The target is a DUF615 domain-containing protein, and the sequence used here may cover just one domain of it.

Target sequence: MIDWSEQDMRVSRTELKKAHERLQQLSIPLANLSKKQLKALPASDYFMAELMALADITSANARNRQTKRVGKLMIEENRHELIKALFDAYFPKEQVSKIESWYERLNINDEGTLKQFVKQYQASEQHSMYQLLLWIEYAKHTNDEELMAESKADLASYIREVAILTNLKK

Starting sequence of the 79-residue minibinder: MEELRKIVKKVRRAFRRGGNGFRLGDYDPDGFKELLEEALKKLDEMLENPDKFDPDELFEIKFNKRMFSQALEYLEFLQ

In silico complex, binder last:
């Protein structure tokens, strides 16, 4: 059940920081892909050039700046296709199926399952997960097919992203 | 309700470019903050007379109040 109270509208500073930094942190595993994997990425030539430059940087300050730049450029790419490609390269097929099964299991009315996801994926931001599930409910209520397709794709990408980032921190 | 749905499309487009509802897209932060504050004022005015709206419309109003309030918290975090 959705709680519309004003207290539940607040977001922790920790979760805001995690959500803000998520995309730029994904630049790191992208840059660490093998040359064969990099050639297969569905991205523009400009993005690929900037990503390859990141892979060659060793200075901590320069690397941090380029990581943020690549993360910003990722917004202009087809994020869903790019993250799918990274996800498939990052995990064995067995794990891919298990992680993607969460797409059908996550439900805004099933708090137990939501808690299980957050516990398993420490990189997740509960606020972002709720927002993504709420957009799906909104699309359902408004009968907006385009918003529904976009919202479902966003949820699928979120699951892949937090799974990658959770594994990086192990 | 049509005016509200136009504002929702603008907000959704800005958040979609970030991939989690926290990216501003092409809006400058102050301009986006003003849009959200105007939208929240309108949503609060609508909620003063909830009997004017059916349950699906009330869901839209309450949903967007939640999402726009959270967007403002995100903008404050970035500053």
């Amino acid at each position: 059940m959705i709680d519309w109270s004003e207290q539940d509208m607040r977001v922790s500073r920790t979760e805001l920081k995690k959500a803000h930094e998520r995309l730029q942190q994904l630049s790191i595993p992208l840059a660490n892909l093998s040359k064969k994997q990099l050639k297969a990425l569905p991205a523009s030539d400009y993005f690929m050039a900037e990503l390859m430059a990141l892979a060659d940087i060793t200075s901590a300050n320069a690397r941090n700046r380029q990581t943020k730049r690549v993360g910003k450029l990722m917004i202009e790419e087809n994020r869903h296709e790019l993250i799918k490609a990274l996800f498939d390269a990052y995990f064995p097929k067995e794990q891919v199926s298990k992680i993607e099964s969460w797409y059908e299991r996550l439900n805004i009315n099933d708090e137990g399952t939501l808690k299980q996801f957050v516990k398993q994926y420490q990189a997740s931001e509960q606020h972002s997960m709720y927002q993504l599930l709420l957009w799906i409910e909104y699309a359902k209520h408004t009968n907006d097919e385009e918003l529904m397709a976009e919202s479902k794709a966003d949820l699928a990408s979120y699951i892949r992203e937090v799974a990658i980032l959770t594994n990086l921190k192990k | 309700m049509e005016e509200l749905r136009k504002i929702v499309k603008k907000v959704r487009r800005a958040f979609r470019r970030g991939g989690n509802g926290f990216r501003l897209g092409d809006y400058d932060p102050d301009g986006f903050k003003e849009l959200l504050e105007e939208a929240l004022k309108k949503l609060d005015e609508m909620l003063e007379n909830p009997d004017k709206f059916d349950p699906d419309e009330l869901f839209e109003i309450k949903f967007n109040k939640r999402m726009f309030s959270q967007a403002l918290e995100y903008l404050e975090f970035l500053q």

The target's site was mostly helical. L134, W135 and Y138 formed a hydrophobic patch together with W4 from a loop, E150 and D154 supplied negative charge, and V11, L16 and H20 offered further packing surface. The starting binder covered most of this with helix 3, while helix 1 and the loop after it reached the acidic residues. All structures and changes in binding described here were computed, not measured.

## Candidate 1

R12→K + G18→M + R23→M ranked about level with the starting design, which remained the running best. In binder helix 1, lysine lay against target W135 and L147 as arginine had, and added a salt bridge to D154. Neither loop methionine found a steady partner, so G18's backbone hydrogen bond to target R79 and R23's packing against target I75 were gone. Binder R66 and E73 also lost polar contacts. Gains and losses may have offset each other.

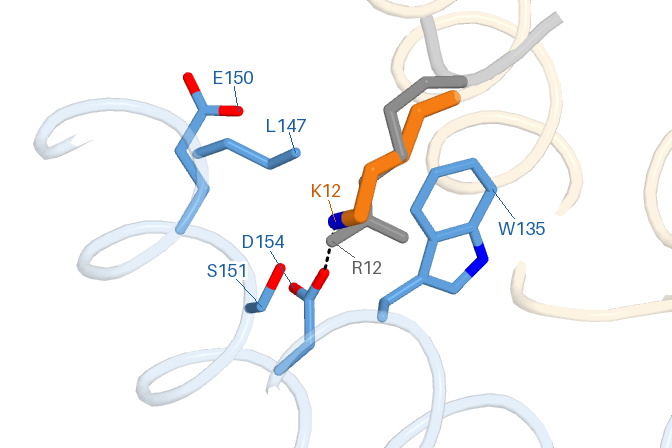
R12→K beside target W135, L147 and D154, with the old side chain gray, the new one orange and target residues blue. The close-ups each come from a single predicted structure, whose polar contacts are dashed; the text counts only contacts that most of the models share.

## Candidate 2

D56→S + Q70→D + Y74→E, all in helix 3, was predicted to improve binding and became the running best. Serine kept the hydrogen bond to target H141 and added another through its backbone. D70 rested against target V11 and H127, as glutamine had. E74 still touched target L16 but lacked tyrosine's hydrogen bond to H20, and binder R66 and E73 lost contacts too. The extra bond to H141 may have helped, though no mutation was tested separately.

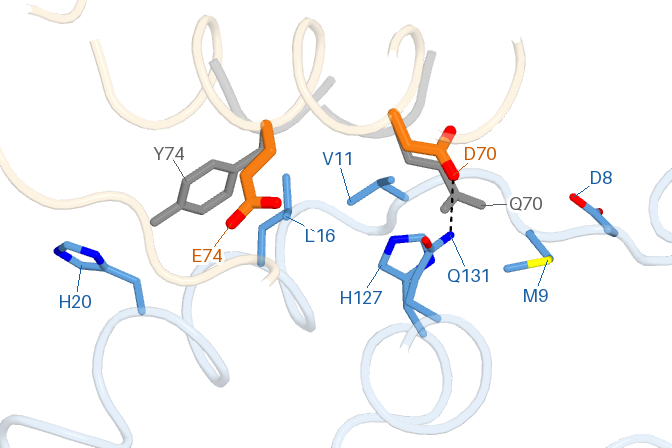
Q70→D + Y74→E with target residues including V11, L16, H20 and H127.

## Candidate 3

F63→H was superior by the score and was carried forward. In the middle of helix 3, histidine sat against target L134, W135 and Y138, just as phenylalanine had. The gain belonged to this single mutation, but the unchanged partners did not explain it. Plausibly, a smaller ring that can also form hydrogen bonds suited a patch whose tryptophan and tyrosine carry polar groups.

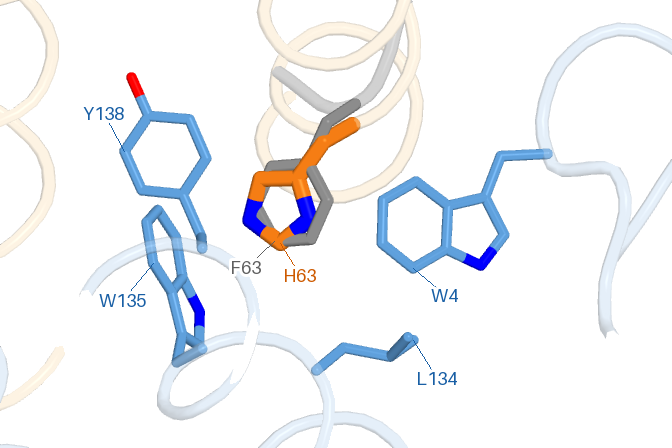
F63→H among target W4, L134, W135 and Y138.

## Candidate 4

F59→Y + E73→S + F77→L ranked far lower than the running best and was dropped. In helix 3, F59 had leaned on target Y138 and H141, F77 had covered R13, L16 and K17, and E73 had only grazed R10 and V11. The variant could not be placed reliably, so its contacts were unknown. An added hydroxyl at 59 or the loss of a broad ring at 77 could have disturbed the packing.

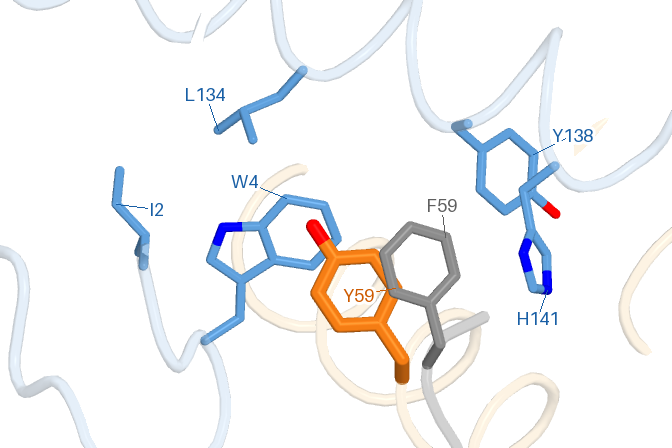
F59→Y, overlaid on the earlier pose, near target W4, Y138 and H141.

## Candidate 5

R12→Y + K62→D + M67→L was predicted to impair binding severely and was not kept. Binder R12 had combined packing on target W135 and L147 with a salt bridge to D154, which tyrosine cannot form. In helix 3, M67 had fitted against target Q131, L134 and W135, while K62 had no steady partner. No dependable complex emerged. Lost positive charge and the replacement of flexible methionine by branched leucine were both possible causes.

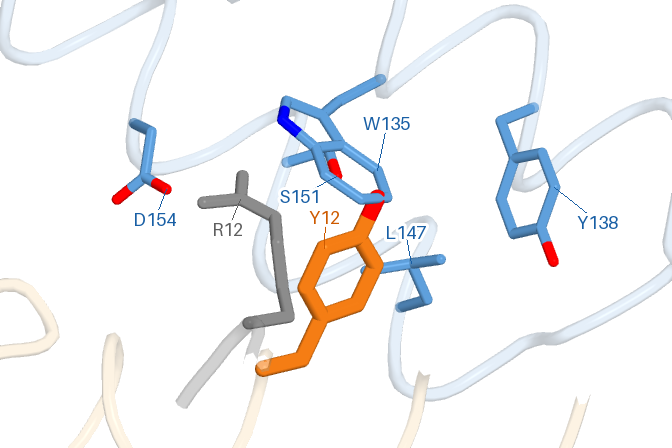
R12→Y, superimposed on the earlier pose, with target W135, L147 and D154.

## Candidate 6

On its own, R12→F was far inferior by the score, leaving the running best unchanged. Arginine had offered a hydrocarbon stem to target W135 and L147 and a charged tip to D154, whereas phenylalanine could supply only packing. This design may have depended on the salt bridge, although the variant's position was too uncertain to check that.

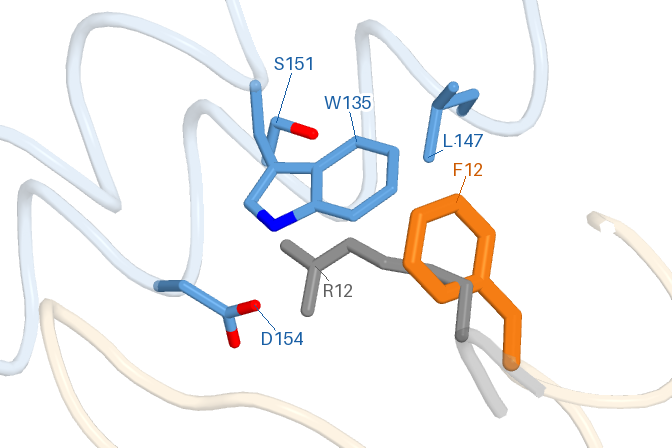
R12→F in the earlier design's pose, beside target W135, L147, S151 and D154.

## Candidate 7

K62→R was predicted to weaken binding greatly and was discarded. This helix 3 lysine had touched target W4 in the starting design but had no lasting contact in the running best. Arginine preserved the charge, yet the binder no longer had a well-defined placement. The contacts did not explain so large an effect from so conservative a mutation.

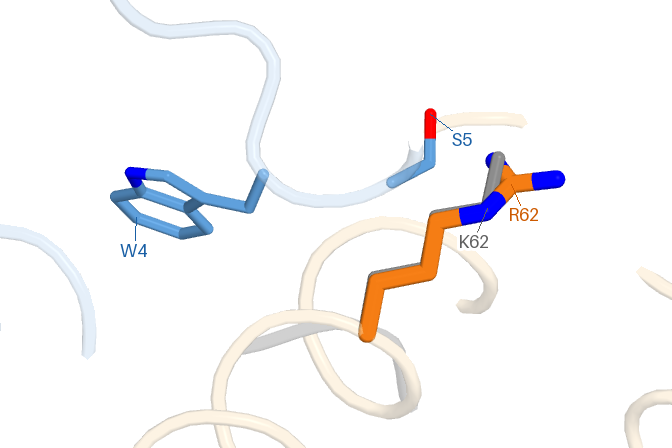
K62→R, laid over the earlier pose, next to target W4 and S5.

## Candidate 8

R12→N + G19→F + S56→A ranked much lower, and the running best stood. Asparagine was probably too short to span target W135, L147 and D154 as arginine had, and alanine lacked serine's hydroxyl for bonding to target H141. G19 had only brushed target R79, but glycine permits loop shapes that phenylalanine disfavors. Without a trustworthy model of the complex, any of these could have been responsible.

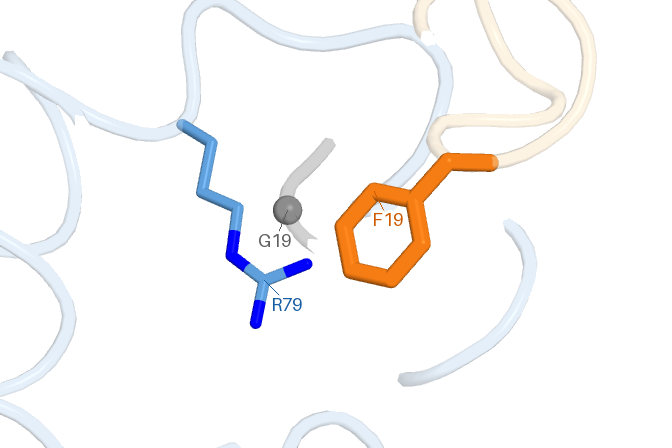
G19→F near target R79, overlaid on the earlier pose.

## Candidate 9

V8→A + G21→K + D54→S was predicted to strengthen binding, and all three mutations entered the running best. In helix 1, alanine kept valine's contacts with target W135 and Y138. The loop positions 21 and 54 had no steady target contact before or after.

Elsewhere, binder R5 reached target T142, R12 gained a hydrogen bond to S151, and R16 settled against D154. Hydrogen bonds from binder G18 to target R79, and from E60 and N64 to target Y138, disappeared. A smaller residue at 8 may have let helix 1 sit closer, but its effect was not isolated.

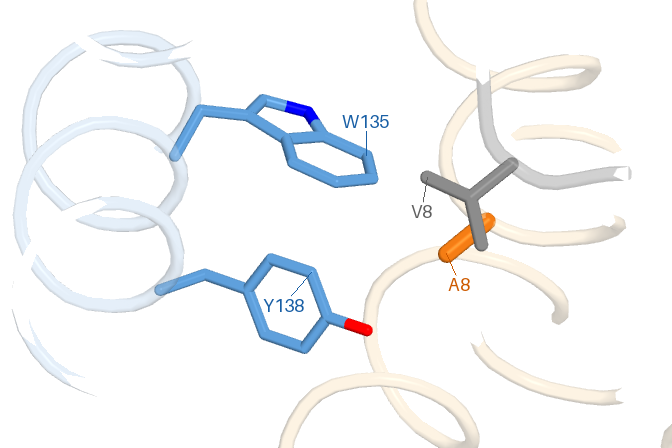
V8→A with target W135 and Y138.

## Candidate 10

R16→F + F59→Y + L78→E was predicted to be highly damaging and was set aside. R16, in the binder's loop, had lain along target E150 and D154 and formed a salt bridge with the latter. F59 had been surrounded by target I2, W4, E137, Y138 and H141, and L78 had touched H20. The new contacts could not be resolved, but a nonpolar ring seemed a poor match for the acidic patch, and room for a hydroxyl at 59 may have been scarce.

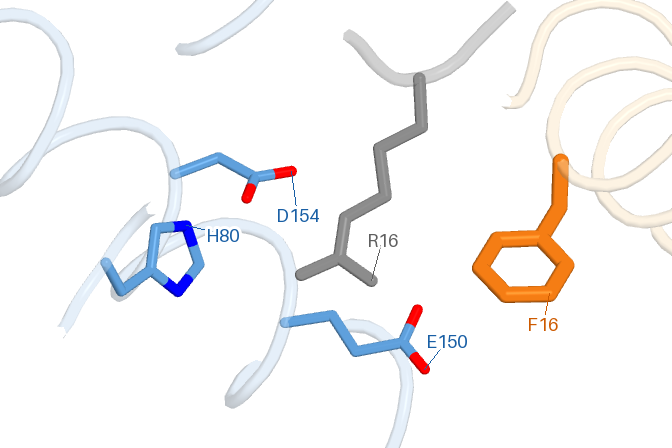
R16→F, placed on the earlier pose, with target H80, E150 and D154.

## Candidate 11

With R12→F + K33→R + E76→D, the design ranked far below the running best and was rejected. Neither K33 in helix 2 nor E76 in helix 3 had engaged the target steadily. R12 had bonded to both target S151 and D154, so losing its polar tip was a plausible cause. No reliable bound arrangement was available to confirm it.

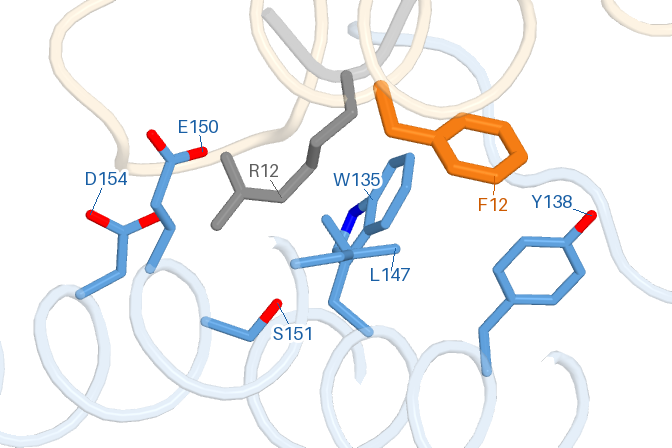
R12→F amid target W135, Y138, L147, E150, S151 and D154.

## Candidate 12

N20→Q + E60→Y + L78→N was much inferior by the score and went no further. Binder N20 had contacted target I75 from the loop, while in helix 3, E60 had met target Y138 and T142, and L78 had met H20. The variant's placement was uncertain. Tyrosine might have crowded Y138, or asparagine might have been too short and polar to stand in for leucine.

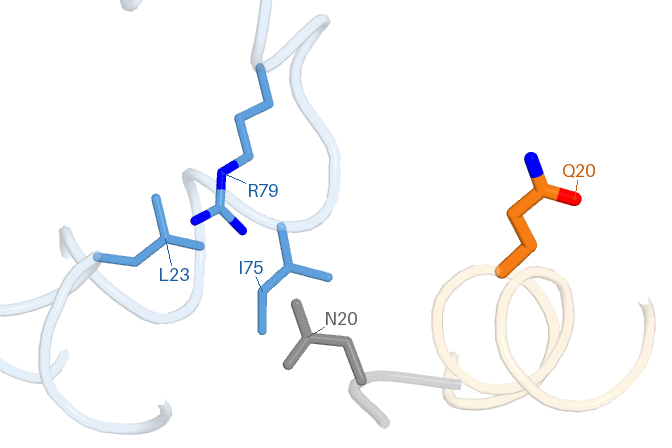
N20→Q, superimposed on the earlier pose, near target L23, I75 and R79.

## Candidate 13

R12→F + R66→V was predicted to be advantageous and became the running best. Phenylalanine gave up the hydrogen bond to target S151 and the salt bridge to D154, but spread across W135, L147, E150 and S151. In helix 3, valine kept the contact with target W4 and lost those with M9. Binder R17 gained hydrogen bonds to target R22 and S128, while R16 lost its packing but retained its salt bridge to D154.

R12→F had fared very poorly in candidates 6 and 11, the latter made from this same parent. Its value therefore seemed to depend on the accompanying mutations. Shortening residue 66 may have allowed a shift that accommodated the ring, but R66→V was never tried alone.

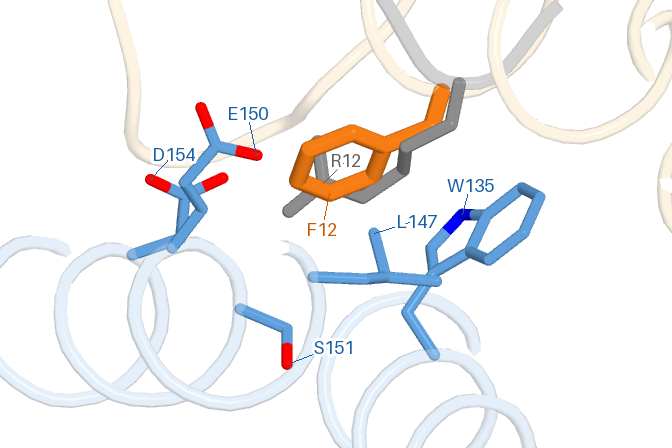
R12→F with target W135, L147, E150, S151 and D154.

## Candidate 14

R5→E + F12→W, both in helix 1, was predicted to weaken binding sharply, so neither mutation was adopted. R5 had rested on target T142, and F12 on W135, L147, E150 and S151. No convincing complex was obtained. Tryptophan may have been too bulky for that space, and glutamate may have been repelled by nearby target acids such as D144.

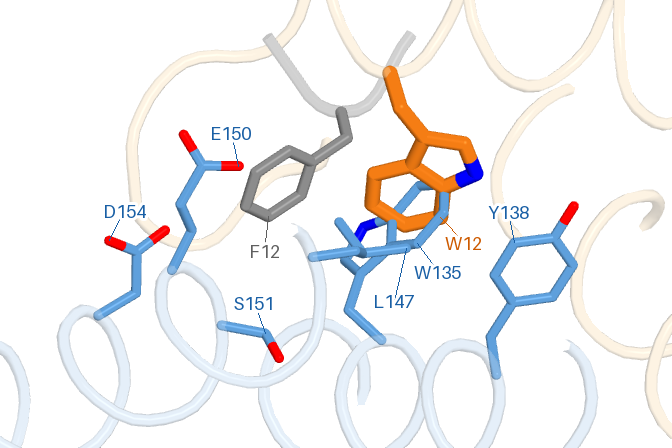
F12→W, overlaid on the earlier pose, among target W135, L147, E150 and S151.

## Candidate 15

F12→N + R16→K + G18→Q ranked far lower and did not replace the running best. Asparagine removed the ring that had covered target W135 and L147. In the loop, lysine kept the charge but not the geometry of the arginine paired with target D154, and glutamine may have constrained a backbone that had hydrogen-bonded to target H80. These remained inferences, since the variant had no clear binding mode.

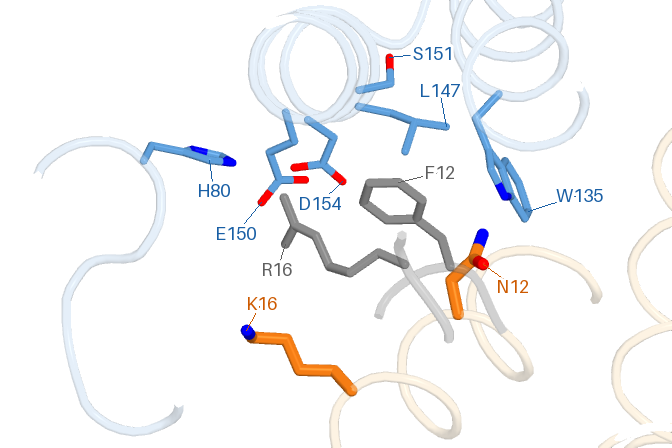
F12→N + R16→K on the earlier pose, with target H80, W135, L147, E150 and D154.

## Candidate 16

R17→Y + E76→Y + L78→S was predicted to impair binding greatly and was not retained. From the binder's loop, R17 had stretched along target S128, Q131 and L132, hydrogen-bonding to S128 and, through its backbone, to R22. In helix 3, E76 had scarcely reached target R13, and L78 had sat against H20. The new contacts were undetermined, but a rigid ring may have been unable to follow arginine's path, and serine offered little packing surface.

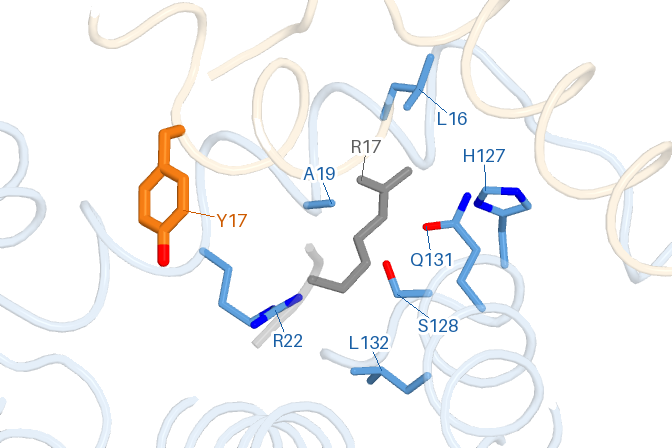
R17→Y, laid over the earlier pose, near target R22, S128, Q131 and L132.

## The resulting design

Candidate 13 was the overall best, ranking far higher than the start, and its interface was predicted with confidence. It carried V8→A + R12→F + G21→K + D54→S + D56→S + F63→H + R66→V + Q70→D + Y74→E.

Final sequence: MEELRKIAKKVFRAFRRGGNKFRLGDYDPDGFKELLEEALKKLDEMLENPDKFSPSELFEIKHNKVMFSDALEELEFLQ

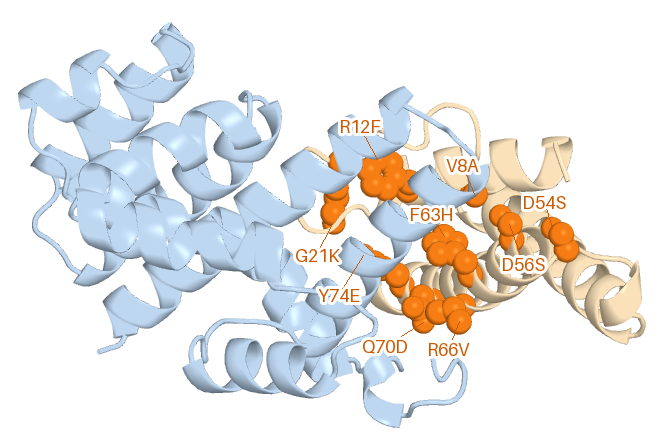
The final complex, with the target pale blue, the binder pale orange and side chains that differ from the start as orange spheres.

## What the predictions favored

Along binder helix 3, the predictions favored rings and a flexible hydrophobic chain, F59, H63 and M67, over the target's W4, L134, W135 and Y138 patch, with V66 beside W4. In the final model, H63 also hydrogen-bonded to the backbone of L134. Polar residues flanked this core, with S56 bonding to target H141, D70 to H127 and Q131, and E74 to H20. Binder F77 and L78 covered the area around target H20.

In helix 1, the preferred combination was a small residue at 8 and phenylalanine at 12, the latter only alongside V66. Without V66, only designs with arginine or lysine at 12 held up. Basic K9, R13 and R16 paired with the target's acidic D144, E146, E150 and D154, while the loop attached through R17 and the backbones of G18 and G19.

The predictions disfavored arginine at 62, even as a lone mutation. They also went against candidates with asparagine, tyrosine or tryptophan at 12, tyrosine at 59, a polar residue at 78, or a replacement for R16 or R17. Those mutations came only in groups, so each was a reason for caution rather than an established cause.